Reshaping an antibody against a cytochrome P460 protein

A helical glutamate stands out on our target, a bacterial cytochrome P460 domain-containing protein: it pairs with an arginine from each chain of the starting antibody Fv. Every structure and binding effect here, however believable, is computed rather than measured.

The target sequence: MMRGSRLLTLLGGTLLALSTLPLRPTPAADPVPYPKGYRQWTHIKSMVIQPGHPLFEAFGGIHHIYANPKALTAYQKGAPFPDGSVIVFDLLEAKAEDGALVEGARKVVGVMVKDRRRYASTGGWGFEGFKGDTQERVVQDMNQCFGCHMSAKDTDYVFSRYRP

The starting antibody: VH: EVQLQQSGAELVKPGSSVKISCKTSGDTYTDYSINWVKQSHGKSLEWIGNIYTKKGLTRYNQKFKGKATLTVDKSSSTAYIQLNSLTSEDSAVYYCARSYVGIFFGINNPFDYWGQGTTLTVSS VL: DIVMTQSPASLSASVGDTVTITCRASEFIYTPITWYQQKQGGSPQLLVYAGSIHSDAVPSRFSGSGSGTQFSLKINRLQPEDFGTYYCQHTLSRPLAFGGGTKLEIK

In silico complex, binder last:
Amino acid sequence: MMRGSRLLTLLGGTLLALSTLPLRPTPAADPVPYPKGYRQWTHIKSMVIQPGHPLFEAFGGIHHIYANPKALTAYQKGAPFPDGSVIVFDLLEAKAEDGALVEGARKVVGVMVKDRRRYASTGGWGFEGFKGDTQERVVQDMNQCFGCHMSAKDTDYVFSRYRP
Amino acid sequence: EVQLQQSGAELVKPGSSVKISCKTSGDTYTDYSINWVKQSHGKSLEWIGNIYTKKGLTRYNQKFKGKATLTVDKSSSTAYIQLNSLTSEDSAVYYCARSYVGIFFGINNPFDYWGQGTTLTVSS
Amino acid sequence: DIVMTQSPASLSASVGDTVTITCRASEFIYTPITWYQQKQGGSPQLLVYAGSIHSDAVPSRFSGSGSGTQFSLKINRLQPEDFGTYYCQHTLSRPLAFGGGTKLEIK
């Protein structure tokens, strides 16, 4: 008597066809990691966004741009950014004190990571933001970030420039 | 599948109040706002305001302050709009619509899912 | 308040035509805009967001473009299901505002 597995194998011609039909998992994009140690990377530039600026509600305050070594190389050469480039947008409150603007509490740590395979749908960039000092993720749809960054396509979707 | 289910049509007298509900189902993600939109006679859409469902924080179009009150019942995932002192000019279709909330991106987020609409008729 | 002005208010076209709908902001918009489609008897549905990103299942024949104060939605090779009303929206500042709509009808 043939083994029970061989009887299943005889029916398996149809089962094998069904099991080989397109069962394609849709891989989720890997989350952008928190940029540990970014305060030790190269500072690229700062900007203060004050009341009256159209982006004040979203990005008001003092922000600092940091770049890891791979990203720095691209900043110096004028893009494009190689895979593994990481750019950090460190946004803090701006407080007026005696004619100065001083840093207040951290609002968000924004991160861009270049990986052309993983983030093909968003220009090769993954986007994330971490709330304050909590590392709580705040980006729900990278396309929202990319929608604005598309205006910088000519500089590989990066708004900031390196000032030597 | 995310669905926004609104309460049924309302026929009311001038001067009264009405409360329209919008229940969200089918989504495990809870960090969103419910927006309310008025459409008069199949014409342009007017944003009334929104409510951040997690914390109940409201934002209003100044035009609708005093007319509309937005609330949420977190336990049932149901948002409400109450319309007061109704006149014939309040007759319209009222929609609820979801948007993601992010500290950065709340004002640039699309309304990705819409309720079926609730027709309000205020008859003299 | 930012006002969105759509044109044309209505448009007659045949299946297979290419049409363009425009939307003008009263002030410079630093961010992209959103487009919605409302078929007769239905709710508005998300069509294009972040300027040119399609929502799920939206055909590639729809394309959004523009920046600043002038934006467009182009529909290539119109299909019978494309007839309806189209709305632009900004979400830059409160109040959020929609354009007045463009009704696309069968010629």
């Amino acid at each position: 008597m043939m083994r029970g597995s061989r009887l299943l194998t005889l029916l398996g011609g149809t089962l094998l066809a069904l099991s080989t039909l397109p069962l394609r998992p849709t891989p989720a994009a890997d989350p952008v990691p928190y940029p540990k140690g970014y305060r030790q990377w190269t500072h690229i530039k700062s900007m203060v966004i004050q009341p009256g600026h159209p982006l004040f509600e979203a990005f008001g305050g003092i922000h600092h741009i940091y770049a890891n070594p791979k990203a720095l190389t691209a900043y110096q050469k004028g893009a494009p950014f190689p895979d593994g480039s990481v750019i950090v947008f460190d946004l803090l409150e701006a407080k007026a004190e005696d004619g100065a603007l001083v840093e207040g509490a951290r609002k968000v740590v924004g991160v861009m990571v270049k990986d052309r395979r993983r983030y093909a749908s968003t220009g090769g960039w993954g986007f994330e933001g971490f709330k304050g000092d909590t590392q709580e993720r705040v980006v729900q749809d990278m396309n929202q970030c990319f929608g604005c960054h598309m205006s910088a396509k000519d500089t590989d979707y990066v708004f900031s420039r390196y000032r030597p | 599948e995310v669905q926004l289910q609104q309460s049924g049509a309302e026929l009311v007298k001038p001067g009264s109040s009405v409360k329209i509900s919008c229940k969200t189902s089918g989504d495990t993600y809870t960090d969103y706002s419910i927006n309310w939109v008025k459409q008069s006679h199949g014409k342009s859409l007017e944003w009334i305001g929104n409510i951040y469902t997690k914390k109940g924080l409201t934002r209003y179009n100044q035009k609708f302050k005093g007319k509309a009150t937005l609330t949420v019942d977190k336990s049932s995932s149901t948002a409400y709009i109450q319309l007061n002192s109704l006149t014939s000019e309040d007759s319209a279709v009222y929609y609820c619509a979801r948007s993601y909330v992010g500290i950065f991106f709340g004002i640039n987020n699309p309304f990705d899912y819409w309720g079926q609409g609730t027709t309000l008729t205020v008859s003299s | 308040d930012i006002v969105m002005t759509q044109s044309p208010a209505s448009l007659s076209a045949s299946v297979g035509d290419t049409v363009t709908i425009t939307c003008r902001a009263s002030e410079f918009i630093y961010t992209p805009i959103t487009w919605y489609q409302q078929k007769q008897g239905g709710s508005p549905q998300l069509l294009v967001y972040a300027g040119s990103i399609h929502s799920d299942a939206v055909p590639s024949r729809f394309s959004g473009s523009g920046s600043g104060t002038q934006f467009s939605l182009k529909i290539n090779r119109l299909q019978p299901e494309d007839f309806g009303t189209y709305y632009c929206q900004h979400t830059l500042s409160r109040p959020l505002a929609f354009g007045g709509g463009t009704k696309l009808e069968i010629k």

Numbering runs sequentially along each chain. Antibody residues are labelled heavy or light, and all others belong to the target. The glutamate is Glu57, and its partners are heavy Arg59 and light Arg94. Each variant is built on, and compared with, the best design so far, called the working design.

Heavy Phe105Glu with light Ile53Tyr scores below the starting antibody. The original side chains rest against Cys145 and Asn143, respectively, but the variant cannot be placed reliably. Putting a charge at a nonpolar contact may be costly, though neither mutation is tested alone.

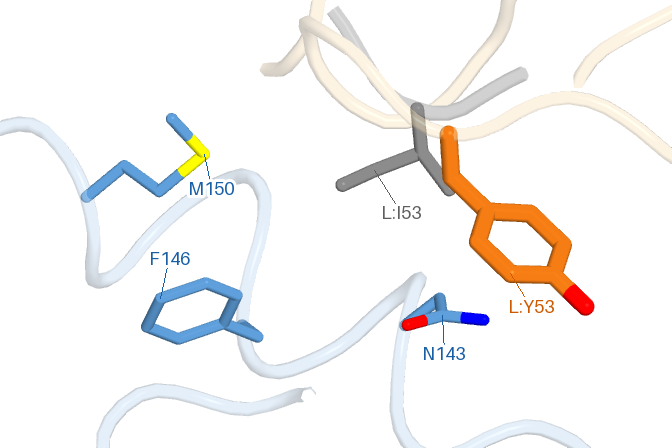
Light Ile53Tyr near Asn143, Phe146 and Met150, with the old side chain gray, the new one orange and target residues blue. Dashes in these pictures mark polar contacts in a single prediction; a bond that most other predictions lack is treated as absent in the text.

Heavy Asp31Asn with heavy Arg59Gly is predicted to be deleterious. The aspartate only grazes Gln140, whereas the arginine forms a salt bridge with Glu57. The variant's pose is uncertain, but glycine cannot supply that charge pairing, a likely liability.

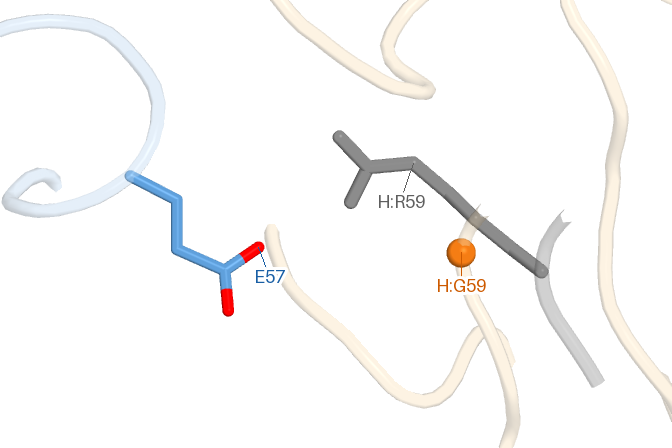
Heavy Arg59Gly beside target Glu57.

With heavy Tyr29Lys, heavy Ile107Val, light Tyr30Arg and light Ser52Met, the modelled interface deteriorates. Originally, heavy Tyr29 lies against Gln140 and hydrogen-bonds to it, light Tyr30 rests on Pro54, and the other two skim Glu57 and Met150. Trading rings for flexible, charged chains may hurt, but no dependable pose emerges to confirm it.

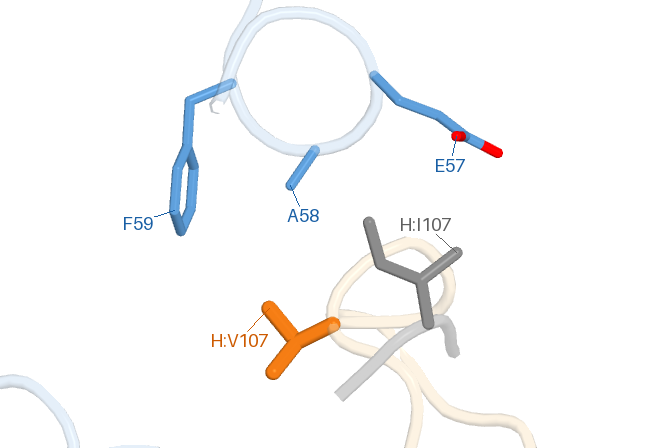
Heavy Ile107Val near Glu57, Ala58 and Phe59, with the variant laid onto the earlier pose.

Heavy Thr53Pro with light Ile53Phe is predicted to be beneficial, and both enter the working design. The phenylalanine keeps the isoleucine's contact with Asn143 and also reaches Phe146, a natural partner for an aromatic ring. Heavy position 53 has no stable target contact either way, although proline could help by stiffening its loop.

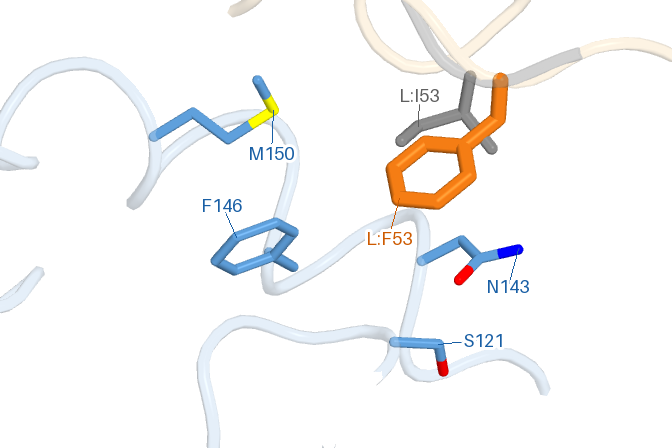
Light Ile53Phe among Ser121, Asn143, Phe146 and Met150.

The heavy-chain combination Lys55His, Tyr100Leu, Val101Tyr and Gly106Met scores below the working design. Heavy Tyr100 sits against Gln140, which the new leucine and tyrosine merely brush. Heavy position 55 still lacks a steady contact, and heavy 106 still only grazes Ala58. The shifted pose brings light Leu92 onto Pro54, perhaps too little to offset looser packing at Gln140.

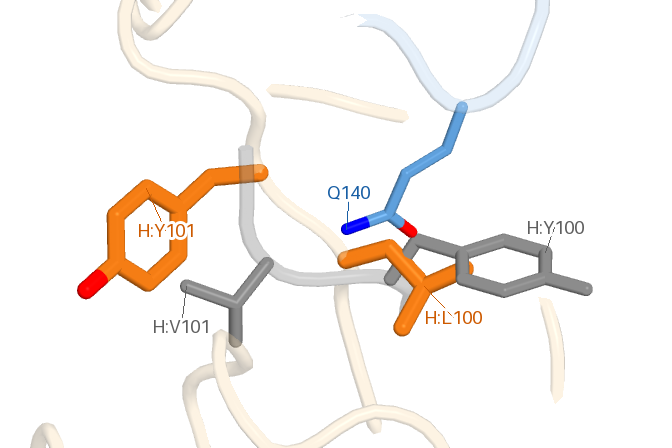
Heavy Tyr100Leu and Val101Tyr beside target Gln140.

With light Thr31Gly and light Pro32Asn, the modelled interface improves, and both are kept. The threonine's packing against Cys148 gives way to a backbone-to-backbone hydrogen bond with Gly147, while the asparagine touches Gly147 and Cys148 more faintly than proline does. A more flexible loop may fit this helix better. As the antibody resettles, light Phe28 meets Ser151, light Tyr30 meets Cys148, and heavy Asn109 hydrogen-bonds to Gln144.

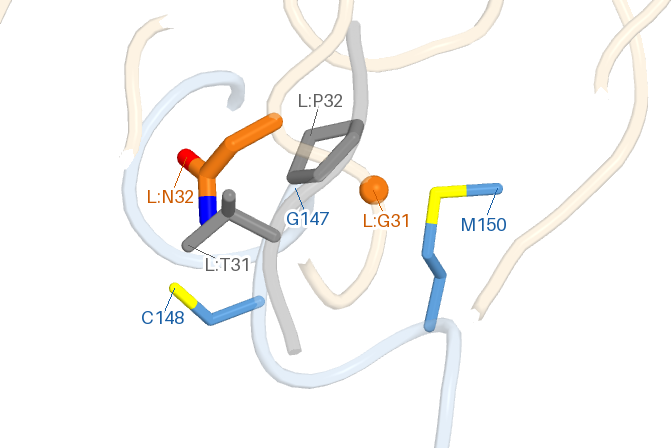
Light Thr31Gly and Pro32Asn near Gly147, Cys148 and Met150, with the old binder laid onto the new pose.

Heavy Tyr100Ser with light Ala50Leu scores far below the working design. Serine gives up the packing against Gln140, and leucine presses on Gln144 and Gly147, which alanine hardly reaches. The pose moves, adding light-chain contacts at Pro54 and Leu55, but light Tyr49 loses its hydrogen bond to Asn143 and its packing there and at Gln144. The added bulk may lever it away.

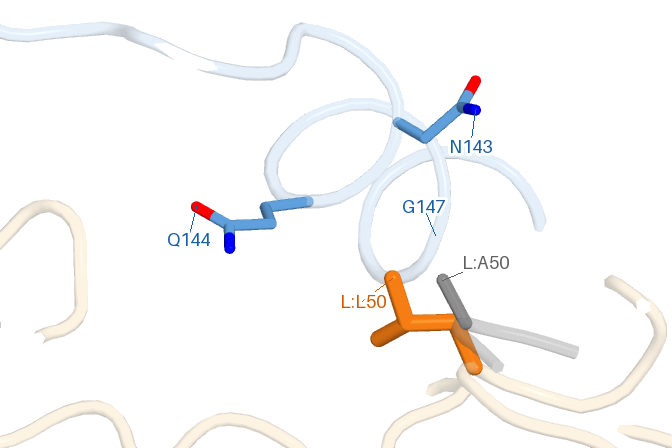
Light Ala50Leu beside Asn143, Gln144 and Gly147.

Combining heavy Ile103Tyr, heavy Gly106Ile, light Tyr30Leu and light Tyr49His is predicted to be strongly deleterious. Heavy Tyr103 extends its packing from Val138 to Val108 and Lys131 and bonds to the Lys107 backbone, while heavy Ile106 stays peripheral. Light Leu30 exchanges Ser151 for Leu55 and a backbone bond with Cys148. The losses probably matter more: light His49 lacks the tyrosine's hydrogen bonds to Asp141 and Asn143, and the shifted light Gly31 no longer bonds to Gly147.

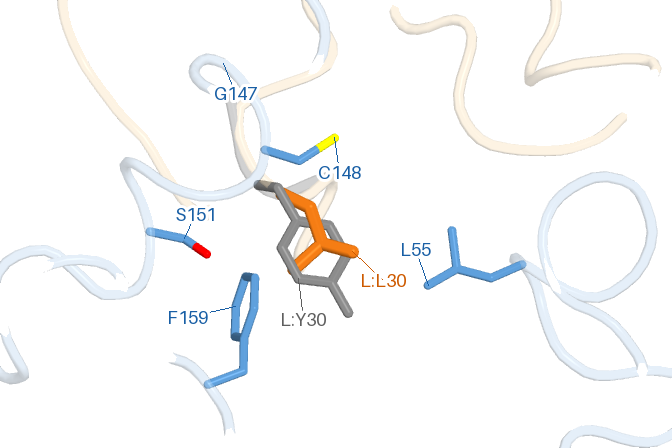
Light Tyr30Leu among Leu55, Gly147, Cys148, Ser151 and Phe159.

Under heavy Pro110Tyr and light Leu92Lys, the modelled interface deteriorates. Where proline skims Gln144, tyrosine leans on it and hydrogen-bonds to Asp141. But light Tyr49 loses its own packing against Gln144, suggesting that the rings compete. The lysine also drops the leucine's faint contacts with Pro54 and Leu55.

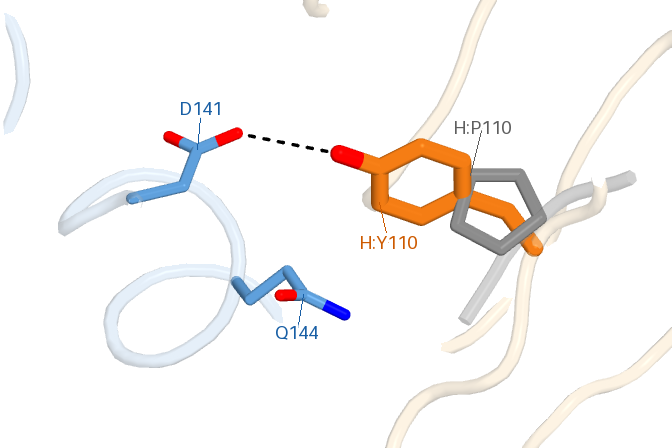
Heavy Pro110Tyr beside Asp141 and Gln144.

Light Phe28Lys with light Leu92Glu scores below the working design. Lysine abandons the ring's contact with Ser151, while glutamate, like leucine, just brushes Pro54 and Leu55. In the altered pose, light Asn32 bonds to the Gly147 backbone, but light Tyr30 slides off Cys148, Ser151 and Phe159 onto Leu55. The phenylalanine may help seat this loop.

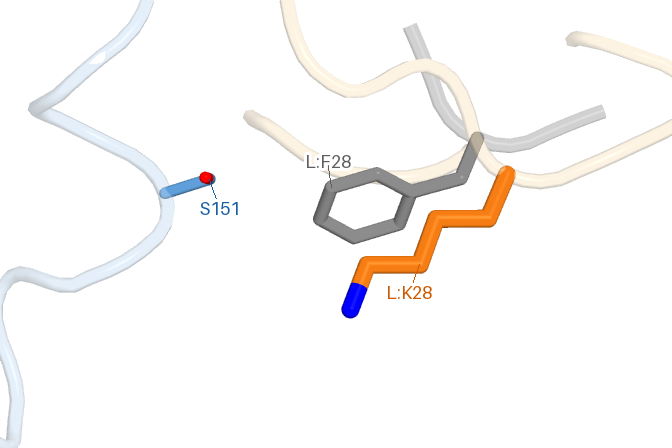
Light Phe28Lys beside target Ser151.

Together, heavy Ile103Leu, heavy Phe105Gly, light Phe53Tyr and light Arg94Tyr are predicted to be deleterious. The pose changes, with the heavy mutations loosening contact at Val138 and removing a faint one at Glu57. Light Tyr53 retains its packing and adds a hydrogen bond to the Ser121 backbone. Light Tyr94 lies against Glu57 but cannot replace the arginine's salt bridge, a plausible cost.

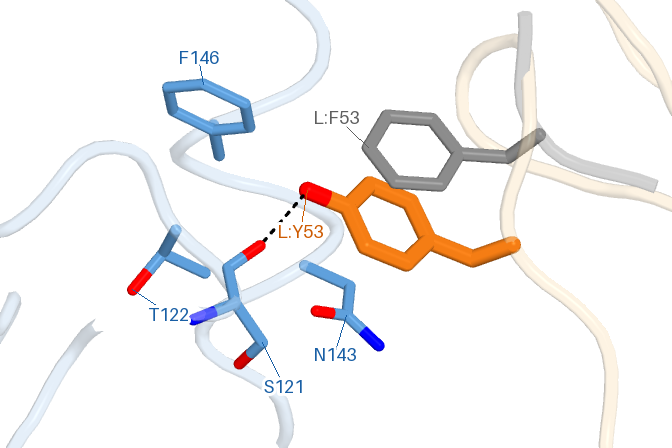
Light Phe53Tyr among Ser121, Thr122, Asn143 and Phe146.

The heavy-chain set Leu57Ile, Tyr100Ile, Gly102Met and Asn109Gly scores above the working design and replaces it. Heavy Ile100 preserves the packing against Gln140, and methionine reaches Asp141 and Gln144 from a previously unengaged position. The pose adjusts so that the backbones of heavy Asp31 and heavy Val101 hydrogen-bond to Gln140. These gains appear to outweigh losing the asparagine's bond to Gln144 and bringing heavy Lys55 near the similarly charged Lys131. Heavy position 57 makes no lasting contact before or after.

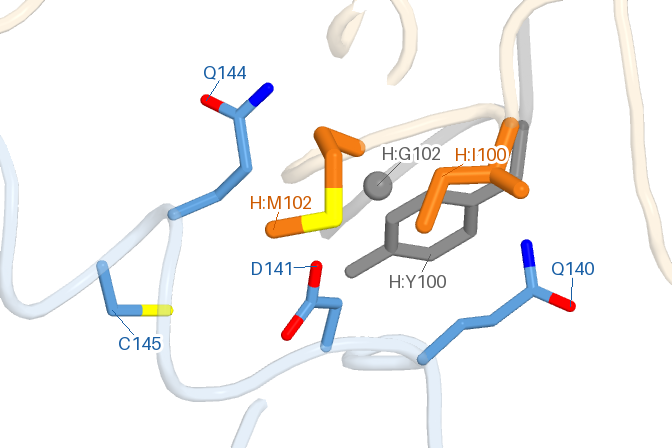
Heavy Gly102Met and Tyr100Ile near Gln140, Asp141, Gln144 and Cys145, with the old binder laid onto the new pose.

With heavy Tyr29Phe and light Leu92Asn, the modelled interface deteriorates sharply. The tyrosine grazes Gln140 and the leucine now rests on Leu55, but neither replacement holds a contact. The antibody shifts, breaking the bond from heavy Asp31 to Gln140, along with the packing of heavy Pro110 against Gln144 and light Tyr49 against Asp141. Polar asparagine is probably a poor match for Leu55.

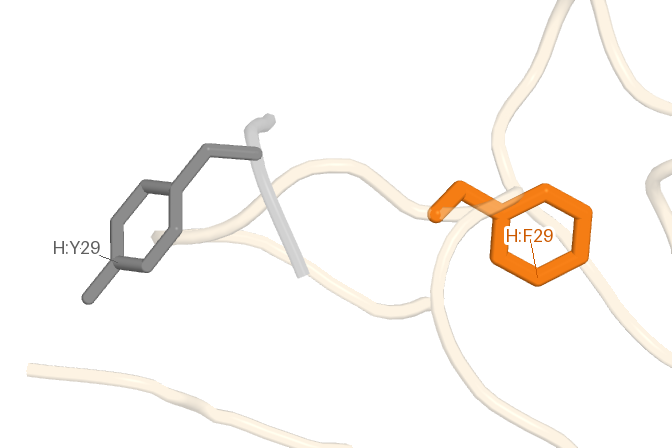
Heavy Tyr29Phe, with the old binder laid onto the new pose and no target residue close enough to draw.

Light Phe28Leu with light Asp56Tyr scores far below the working design. Leucine loses the contact with Ser151, and light position 56 has no stable partner in either form. As the pose moves, light Tyr30 leaves Phe159 and light Gly31 loses its bond with Gly147, again suggesting that light Phe28 supports its loop.

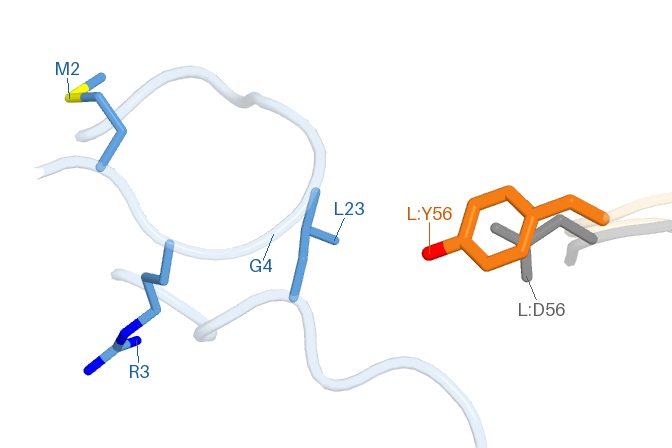
Light Asp56Tyr with target Met2, Arg3, Gly4 and Leu23.

Heavy Phe104Ser with light Tyr49Leu is predicted to be highly deleterious. Serine still contacts Val108, but leucine keeps none of the tyrosine's interactions with Asp141, Asn143 and Gln144, and has no hydroxyl for hydrogen bonding. The changed pose also separates heavy Ile107 from Ala58, light Phe28 from Ser151, and light Tyr30 from Cys148.

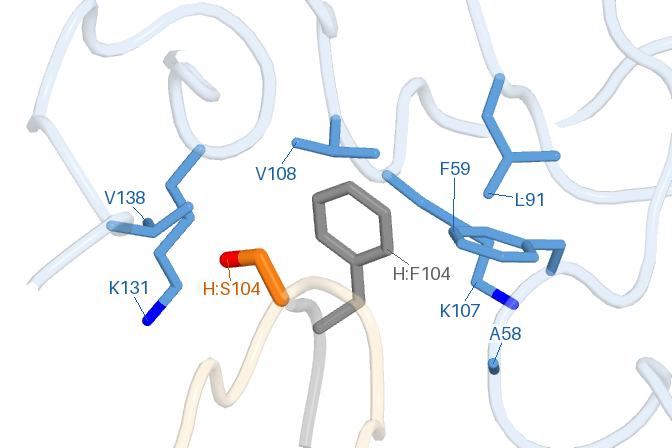
Heavy Phe104Ser among target residues including Phe59, Leu91, Val108 and Val138.

The best design overall scores far above the start and has a confidently predicted interface. It carries Thr53Pro, Leu57Ile, Tyr100Ile, Gly102Met and Asn109Gly in the heavy chain, and Thr31Gly, Pro32Asn and Ile53Phe in the light.

Its sequence: VH: EVQLQQSGAELVKPGSSVKISCKTSGDTYTDYSINWVKQSHGKSLEWIGNIYPKKGITRYNQKFKGKATLTVDKSSSTAYIQLNSLTSEDSAVYYCARSIVMIFFGINGPFDYWGQGTTLTVSS VL: DIVMTQSPASLSASVGDTVTITCRASEFIYGNITWYQQKQGGSPQLLVYAGSFHSDAVPSRFSGSGSGTQFSLKINRLQPEDFGTYYCQHTLSRPLAFGGGTKLEIK

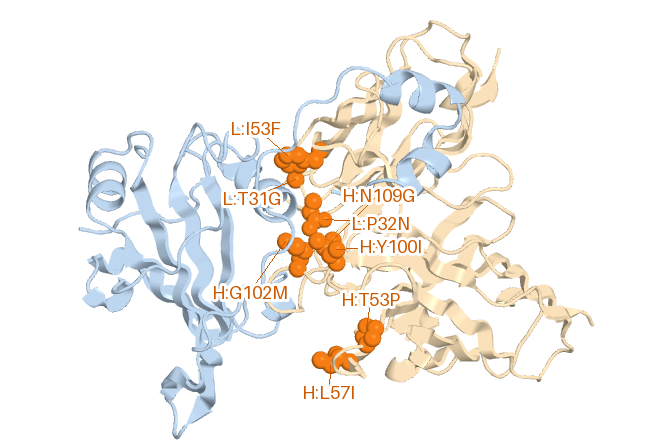
The final complex, with the target pale blue, the antibody pale orange and side chains that differ from the start as orange spheres.

Because the mutations come in groups, each position's preference is an inference. Along the target helix from Asn143 to Ser151, the predictions favor light-chain aromatics: light Tyr49 hydrogen-bonding to Asn143 and nearby Asp141, light Phe53 against Phe146, and light Phe28 and light Tyr30 around Ser151. They also favor glycine at light 31, whose backbone meets Gly147.

Around Gln140 and Gln144, they favor packing from heavy Ile100 and heavy Met102, supported by backbone hydrogen bonds. Across the site, they favor arginines at heavy 59 and light 94 for Glu57, with nonpolar side chains nearby: light Leu92 on Leu55, heavy Ile103 and heavy Ile107 on Phe59, and heavy Phe104 on Val108.

The predictions argue against removing either arginine, replacing the rings at light 28, 30 or 49, making light 92 polar, or crowding light Tyr49 with bulky neighbors. New contacts that displace these established ones tend to leave the modelled interface worse off.